Client: How does a binder grip a sheet of greasy methionines bordered by arginines and glutamates? That is the problem at this site on the copper chaperone PCu(A)C, from Sphingomonadales.

Target: MRHFVLMPMLLAVAGCQQAVPKAASVDSAWVRLPAVAGRPGAAYFTIHGGAVEDRLMEVGSPQAIRTEMHDMSMDGGVMKMAAIEGGLAVPAKGEVAFTSGGKHVMLFDISPQALPGGKMTLTFTMASGQKLETEAAVVAAGDEEPKAL

Starting minibinder: DEEEEEDRRFFEKVIRQFMDEYEKRNGYDLSFEDFDPEDLKKLKALAPKWKKAYAQFQEAGGNKKLEAKVADLFDEIWIDMDELFEDVKRRQQ

A model of the two together, with the target as the first chain:
Amino acid sequence: MRHFVLMPMLLAVAGCQQAVPKAASVDSAWVRLPAVAGRPGAAYFTIHGGAVEDRLMEVGSPQAIRTEMHDMSMDGGVMKMAAIEGGLAVPAKGEVAFTSGGKHVMLFDISPQALPGGKMTLTFTMASGQKLETEAAVVAAGDEEPKAL
Amino acid sequence: DEEEEEDRRFFEKVIRQFMDEYEKRNGYDLSFEDFDPEDLKKLKALAPKWKKAYAQFQEAGGNKKLEAKVADLFDEIWIDMDELFEDVKRRQQ
């Protein structure tokens, strides 16, 4: 009878599961379609850091041919616009927001089947090798972030 | 006059920033000597668009709907600049 009570060694094995670092995640994703055929759309989202700092290397979609990460910011009252080269740092336990008027992803040659009110898949490649995927709500050109993400 | 001088400084600054970004990203130094008259016309036409978009951004004051419209304008200008510089580079190859 006491030897079955000593089977708490199974609980010690369960304790090893706590060694895995918490992974990064993405939410609040949406895509605004271009106003002019042949121009890019824009993707927005929030990426959340896990237990360890990482770097967002690429954002893609199976429904777009090419993508580019861009940053638009104000510095000393001067607007700056540049492509993000070499990936974007994602702090441990922090977050980075891609929002209208800030960081965003240009989506080139979006599938004509991506319609306002529909969905698109966004994919995220991290420097750690982690891959993330999320659904993005699609909105028409000129529309703001959808409230129900 | 003062407005013309301000527009010239803004134009030069904006164009230089776009050229610097393109040159860094592509490892290719642009030269104005390689710009034909049509290229220069397109370049000059983009500066007032950027100035207008910048003024609208300042007026948006954090309003998300207005910021979304302004963000689209900046993306359009950036693409037009990039395409123009790529055309200049391509003609030199």

Consultant: It has to cover nonpolar side chains while accommodating the charges around them. Every structure and binding effect I describe is a computed prediction, not a measurement.

Client: Each mutant is compared with the parent, the best design so far. What about I to K at position 79, in the binder's helix 3?

Consultant: It scores far below the parent. I79 rests against target P40 and M106, whereas the mutant cannot be placed reliably. Burying a charge there is probably costly.

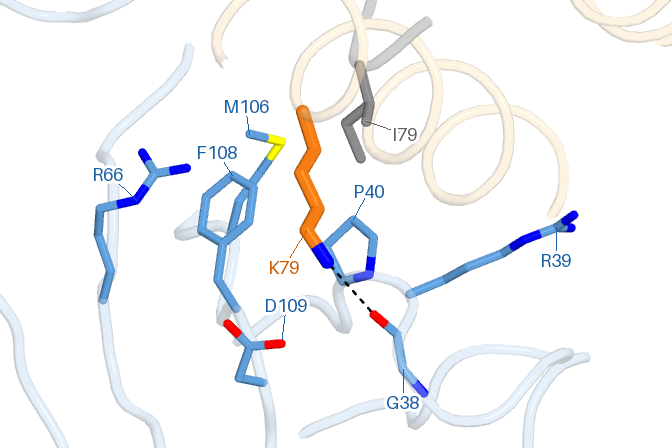
I to K at position 79 near target P40, M106 and F108, with the old side chain gray, the new one orange and target residues blue. Dashes in these pictures mark polar contacts in a single prediction; the text goes by what most predictions agree on, which may be fewer bonds.

Client: E to R at position 21, in helix 1?

Consultant: That is a poorer predicted binder. E21 contacts target A82 and hydrogen-bonds to the backbone of A83. Arginine might disrupt this, but its binding mode is uncertain.

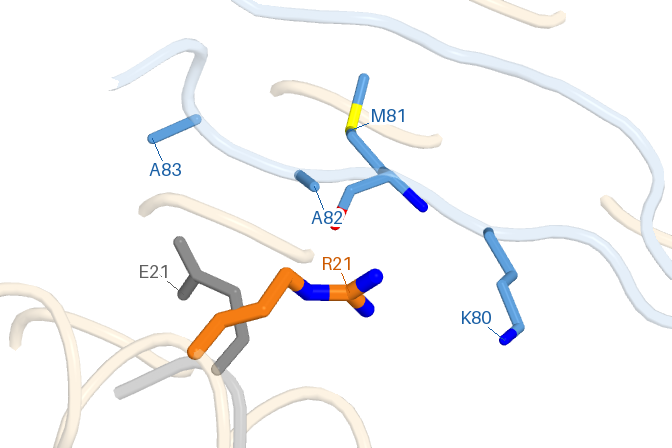
E to R at position 21, near target A82 and A83.

Client: E to N at position 76, in helix 3?

Consultant: This mutant far outperforms the parent in silico and replaces it. A backbone hydrogen bond with target R39 gives way to packing against that residue. Binder I79 gains target F108, while helix 2 loses contacts with target M74 and G77. The helices may settle more favorably, though the contacts hardly explain so large a gain.

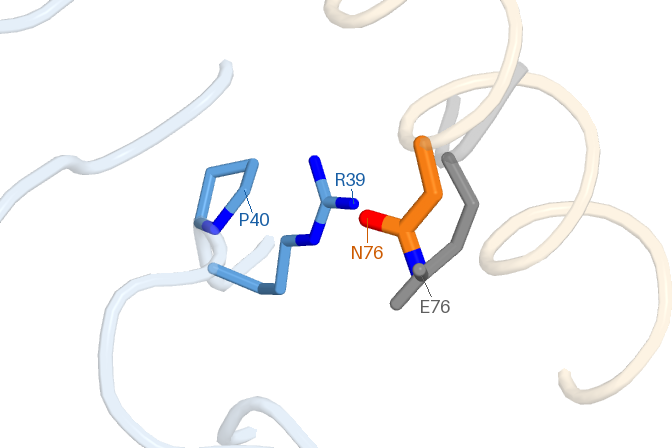
E to N at position 76, near target R39 and P40.

Client: E to Q at position 21?

Consultant: It is predicted to be strongly deleterious. Glutamine keeps the target A82 and A83 contacts and adds a hydrogen bond to the M81 backbone. Elsewhere, the F108 contact disappears and those with M74 and G77 return. Glutamate's charge may matter, but the local contacts do not explain the drop.

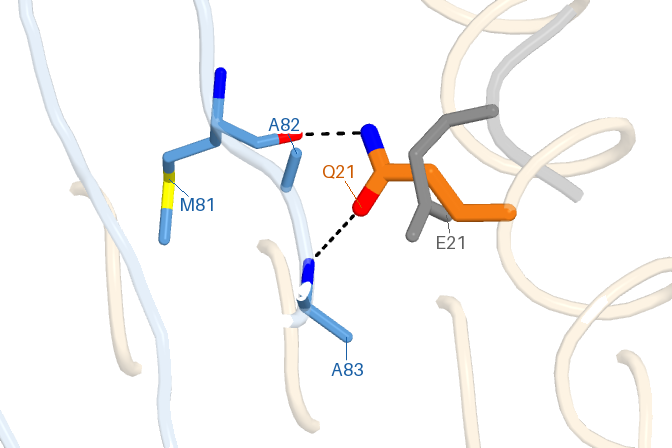
E to Q at position 21, near target M81, A82 and A83.

Client: A to V at position 68 with D to N at position 75, both in helix 3?

Consultant: The pair scores above the parent and is carried forward. Alanine only grazes the target, while valine reaches its W30 and R32. N75 retains aspartate's hydrogen bond to target H104 and its contact with M106. Fuller packing or shedding a partly buried charge could help, and neither edit can claim the credit alone.

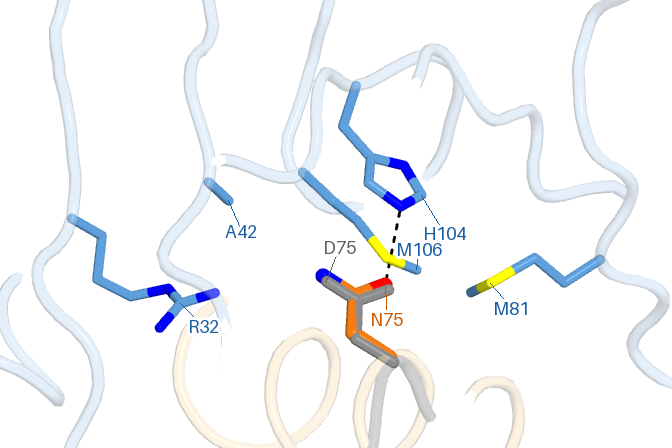
D to N at position 75, near target H104 and M106.

Client: K to E at position 64, in helix 3?

Consultant: It underperforms in silico. Lysine lies against target E144, and glutamate puts a negative charge beside both E144 and E145, so repulsion is the likely cause.

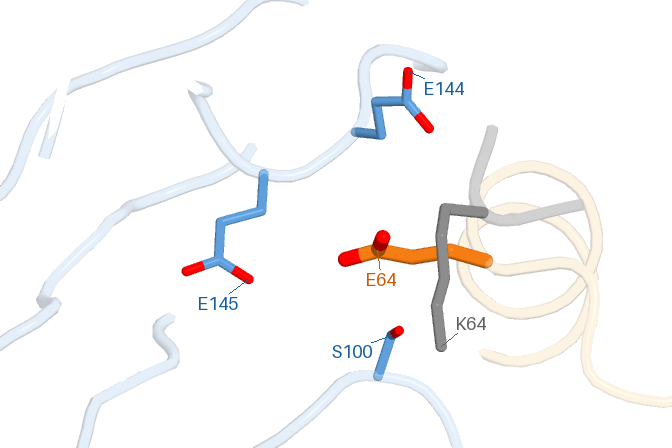
K to E at position 64, near target E144 and E145.

Client: E to Y at position 21, plus K to S at position 65 in helix 3?

Consultant: Together they make a much poorer predicted binder. In the parent, E21 holds target A82 and A83, and K65 touches target G142. The mutant has no dependable placement, so I cannot divide the blame.

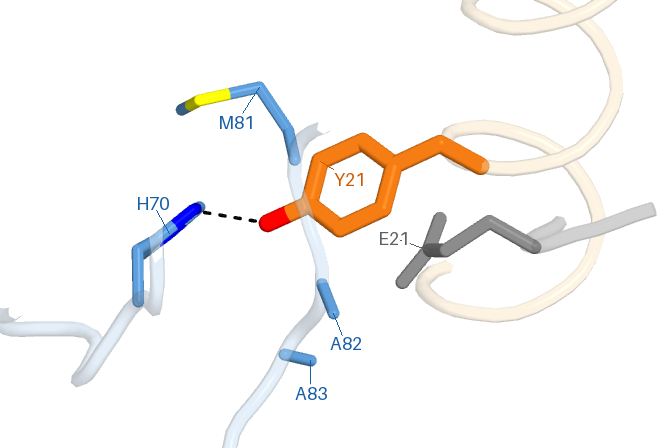
E to Y at position 21, near target A82 and A83.

Client: N to R at position 76?

Consultant: The score falls far below the parent's. N76 sits against target R39, so a second arginine plausibly brings repulsion and crowding, though the modelled arrangement is too uncertain to tell.

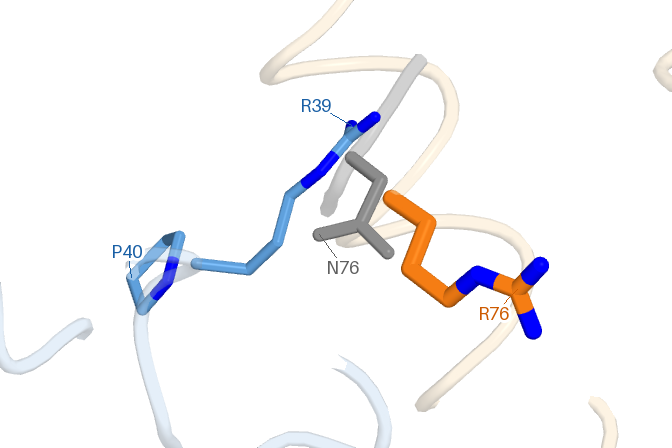
N to R at position 76, near target R39 and P40.

Client: F to L at position 10, in helix 1, with V to R at position 68?

Consultant: The combination is predicted to be highly deleterious. Leucine nearly loses phenylalanine's contact with target V78. R68 gives up target W30 and, although it reaches D143 and E144, brings its positive charge close to R32. Either edit could be responsible.

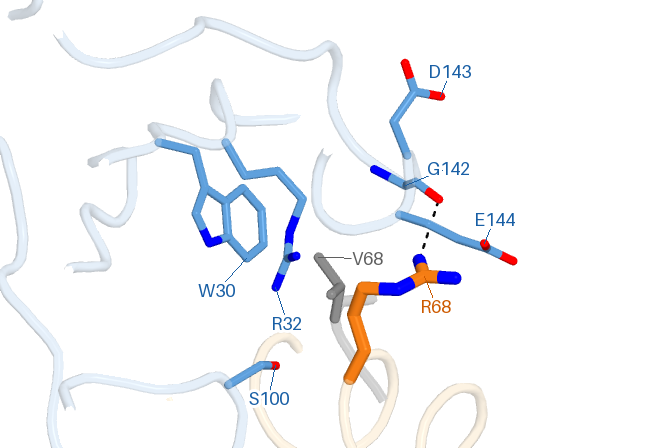
V to R at position 68, near target W30, R32, D143 and E144.

Client: K to S at position 65 with F to W at position 74, in helix 3?

Consultant: This mutant underperforms badly in silico. Serine loses target G142 and only brushes E144. Tryptophan meets target M72 and M79 just as phenylalanine does, so the contacts give no clear explanation.

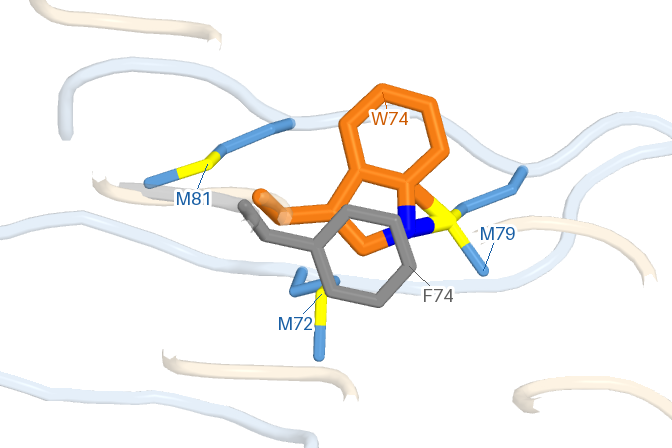
F to W at position 74, near target M72 and M79.

Client: I to Q at position 79?

Consultant: It is a far poorer predicted binder. Glutamine keeps target P40 and hydrogen-bonds to R39 and the G38 backbone, but loses M106 and F108. As with lysine, a polar group seems a poor trade for nonpolar packing.

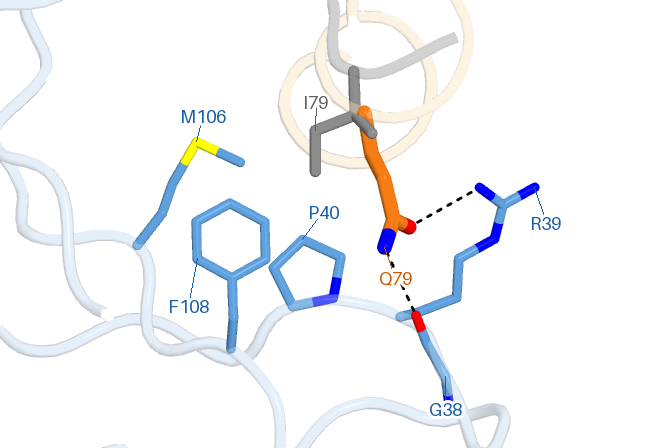
I to Q at position 79, near target G38, R39, P40, M106 and F108.

Client: A to M at position 71, in helix 3?

Consultant: The edit is predicted to be beneficial and joins the parent. Alanine touches only target S100, while methionine also reaches M72 and H104, probably filling spare room. Binder Q17 and E67 gain hydrogen bonds to the target's D75 backbone and S100, respectively.

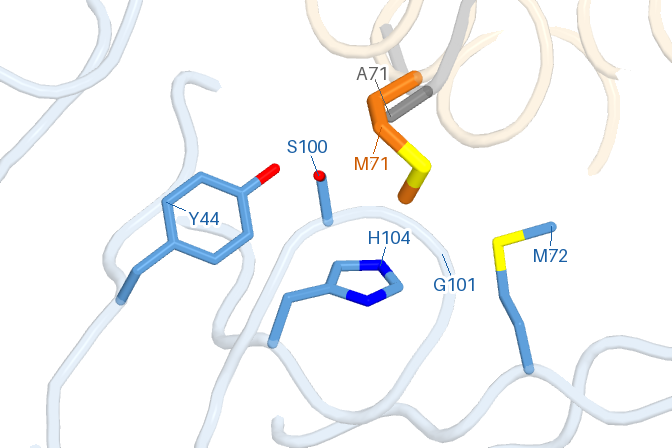
A to M at position 71, near target M72, S100 and H104.

Client: V to Y at position 68 with I to V at position 79?

Consultant: They outperform the parent in silico, and both are kept. Tyrosine trades valine's contact with target R32 for W30, Y44, T99, S100 and E145, with a hydrogen bond to T99. V79 keeps target P40 and F108 but loses M106. The ring's broad reach is a plausible reason, though neither edit is tested alone.

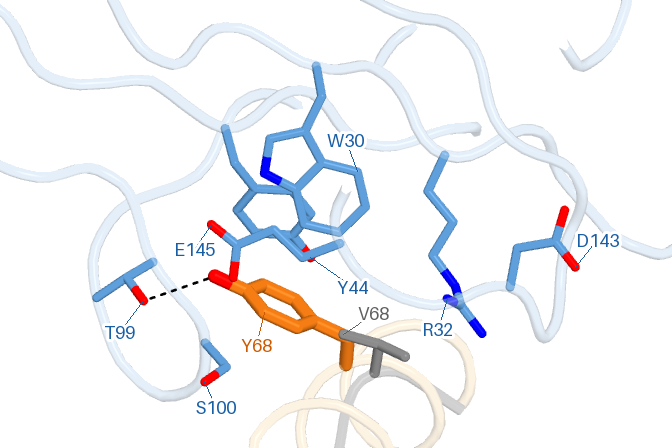
V to Y at position 68, near target W30, Y44, T99 and S100.

Client: Q to A at position 56, in helix 2, with D to E at position 72, in helix 3?

Consultant: The pair is predicted to be neutral, so the parent stays. Position 56 has no lasting target contact either way. E72 exchanges aspartate's salt bridge to target R32 for contacts with P34 and A35, including a backbone hydrogen bond, perhaps an even trade.

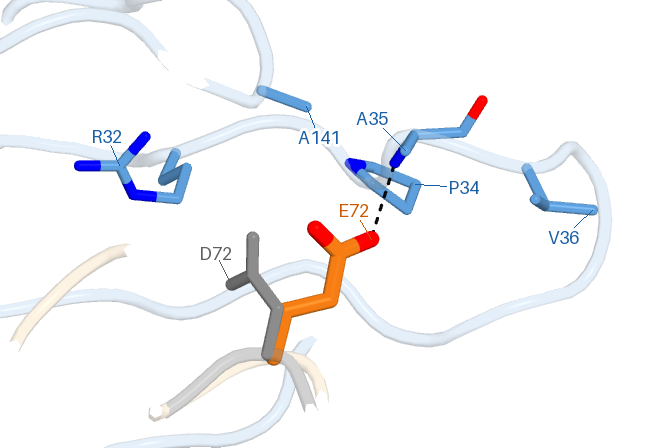
D to E at position 72, near target R32, P34 and A35.

Client: R to K at position 9 with F to Q at position 11, in helix 1?

Consultant: The mutant scores about level with the parent and is not adopted. Neither position consistently engages the target, before or after.

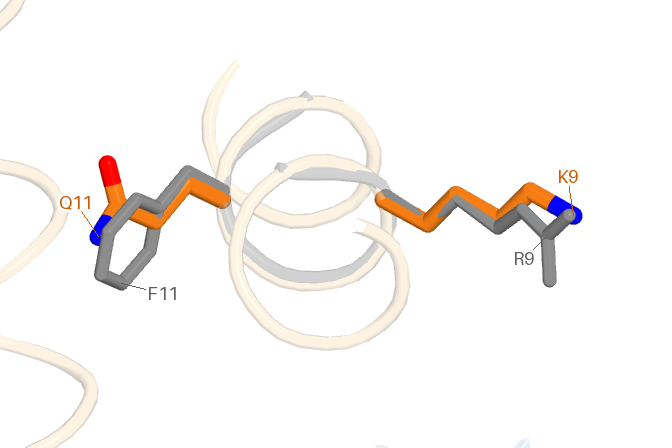
R to K at position 9 and F to Q at position 11, with no target residue close enough to draw.

Client: E to T at position 86, in helix 3?

Consultant: Predicted binding is essentially unchanged, and the parent stands. Neither side chain holds a contact with the target.

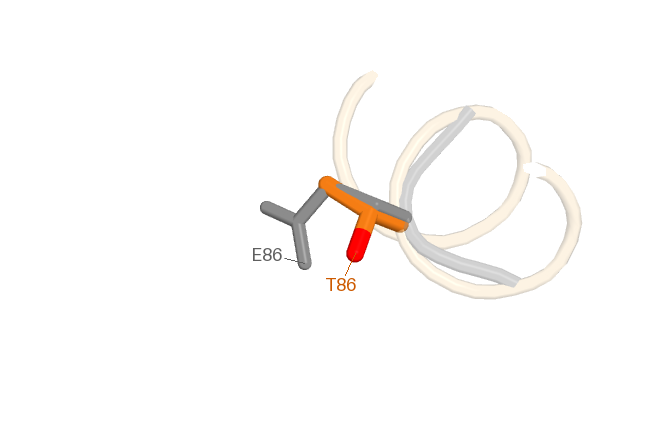
E to T at position 86, with no target residue close enough to draw.

Client: Which design is best overall?

Consultant: The one carrying Y68, M71, N75, N76 and V79. It scores far above the start, with a confidently predicted interface.

Final design: DEEEEEDRRFFEKVIRQFMDEYEKRNGYDLSFEDFDPEDLKKLKALAPKWKKAYAQFQEAGGNKKLEYKVMDLFNNIWVDMDELFEDVKRRQQ

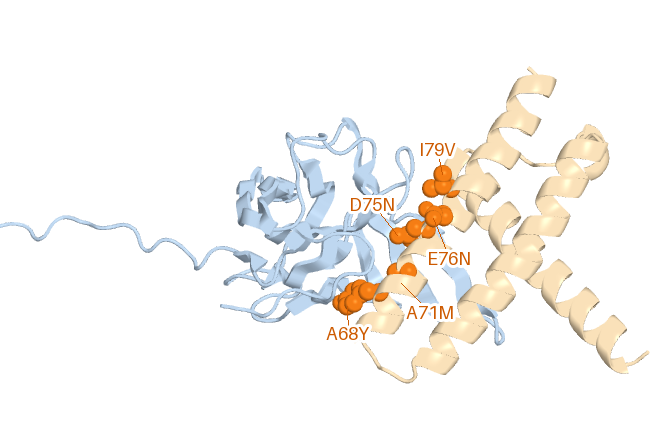
The final complex, with the target pale blue, the binder pale orange and side chains that differ from the start as orange spheres.

Client: So what does this target want from a binder?

Consultant: The predictions favor nonpolar coverage with carefully placed polar groups. Binder W50, Y54, F57, F74 and W78 cover the target's methionines, and F10 meets its V78, though none is tested alone. Helix 3 carries every retained edit. The preferred design has an aromatic at 68 by target W30 and Y44, a long nonpolar chain at 71, neutral amides at 75 and 76, and a small branched hydrophobe at 79 against target P40 and F108.

At the rim, the predictions favor keeping binder E21 by the target's A83 backbone and lysines at 64 and 65 near its acidic loop. Binder D72 and D80 pair with target R32 and R39, although the first salt bridge appears replaceable. Avoid polar side chains at 79, like charges facing target R32, R39 or E144, and the assumption that an extra hydrogen bond improves predicted binding.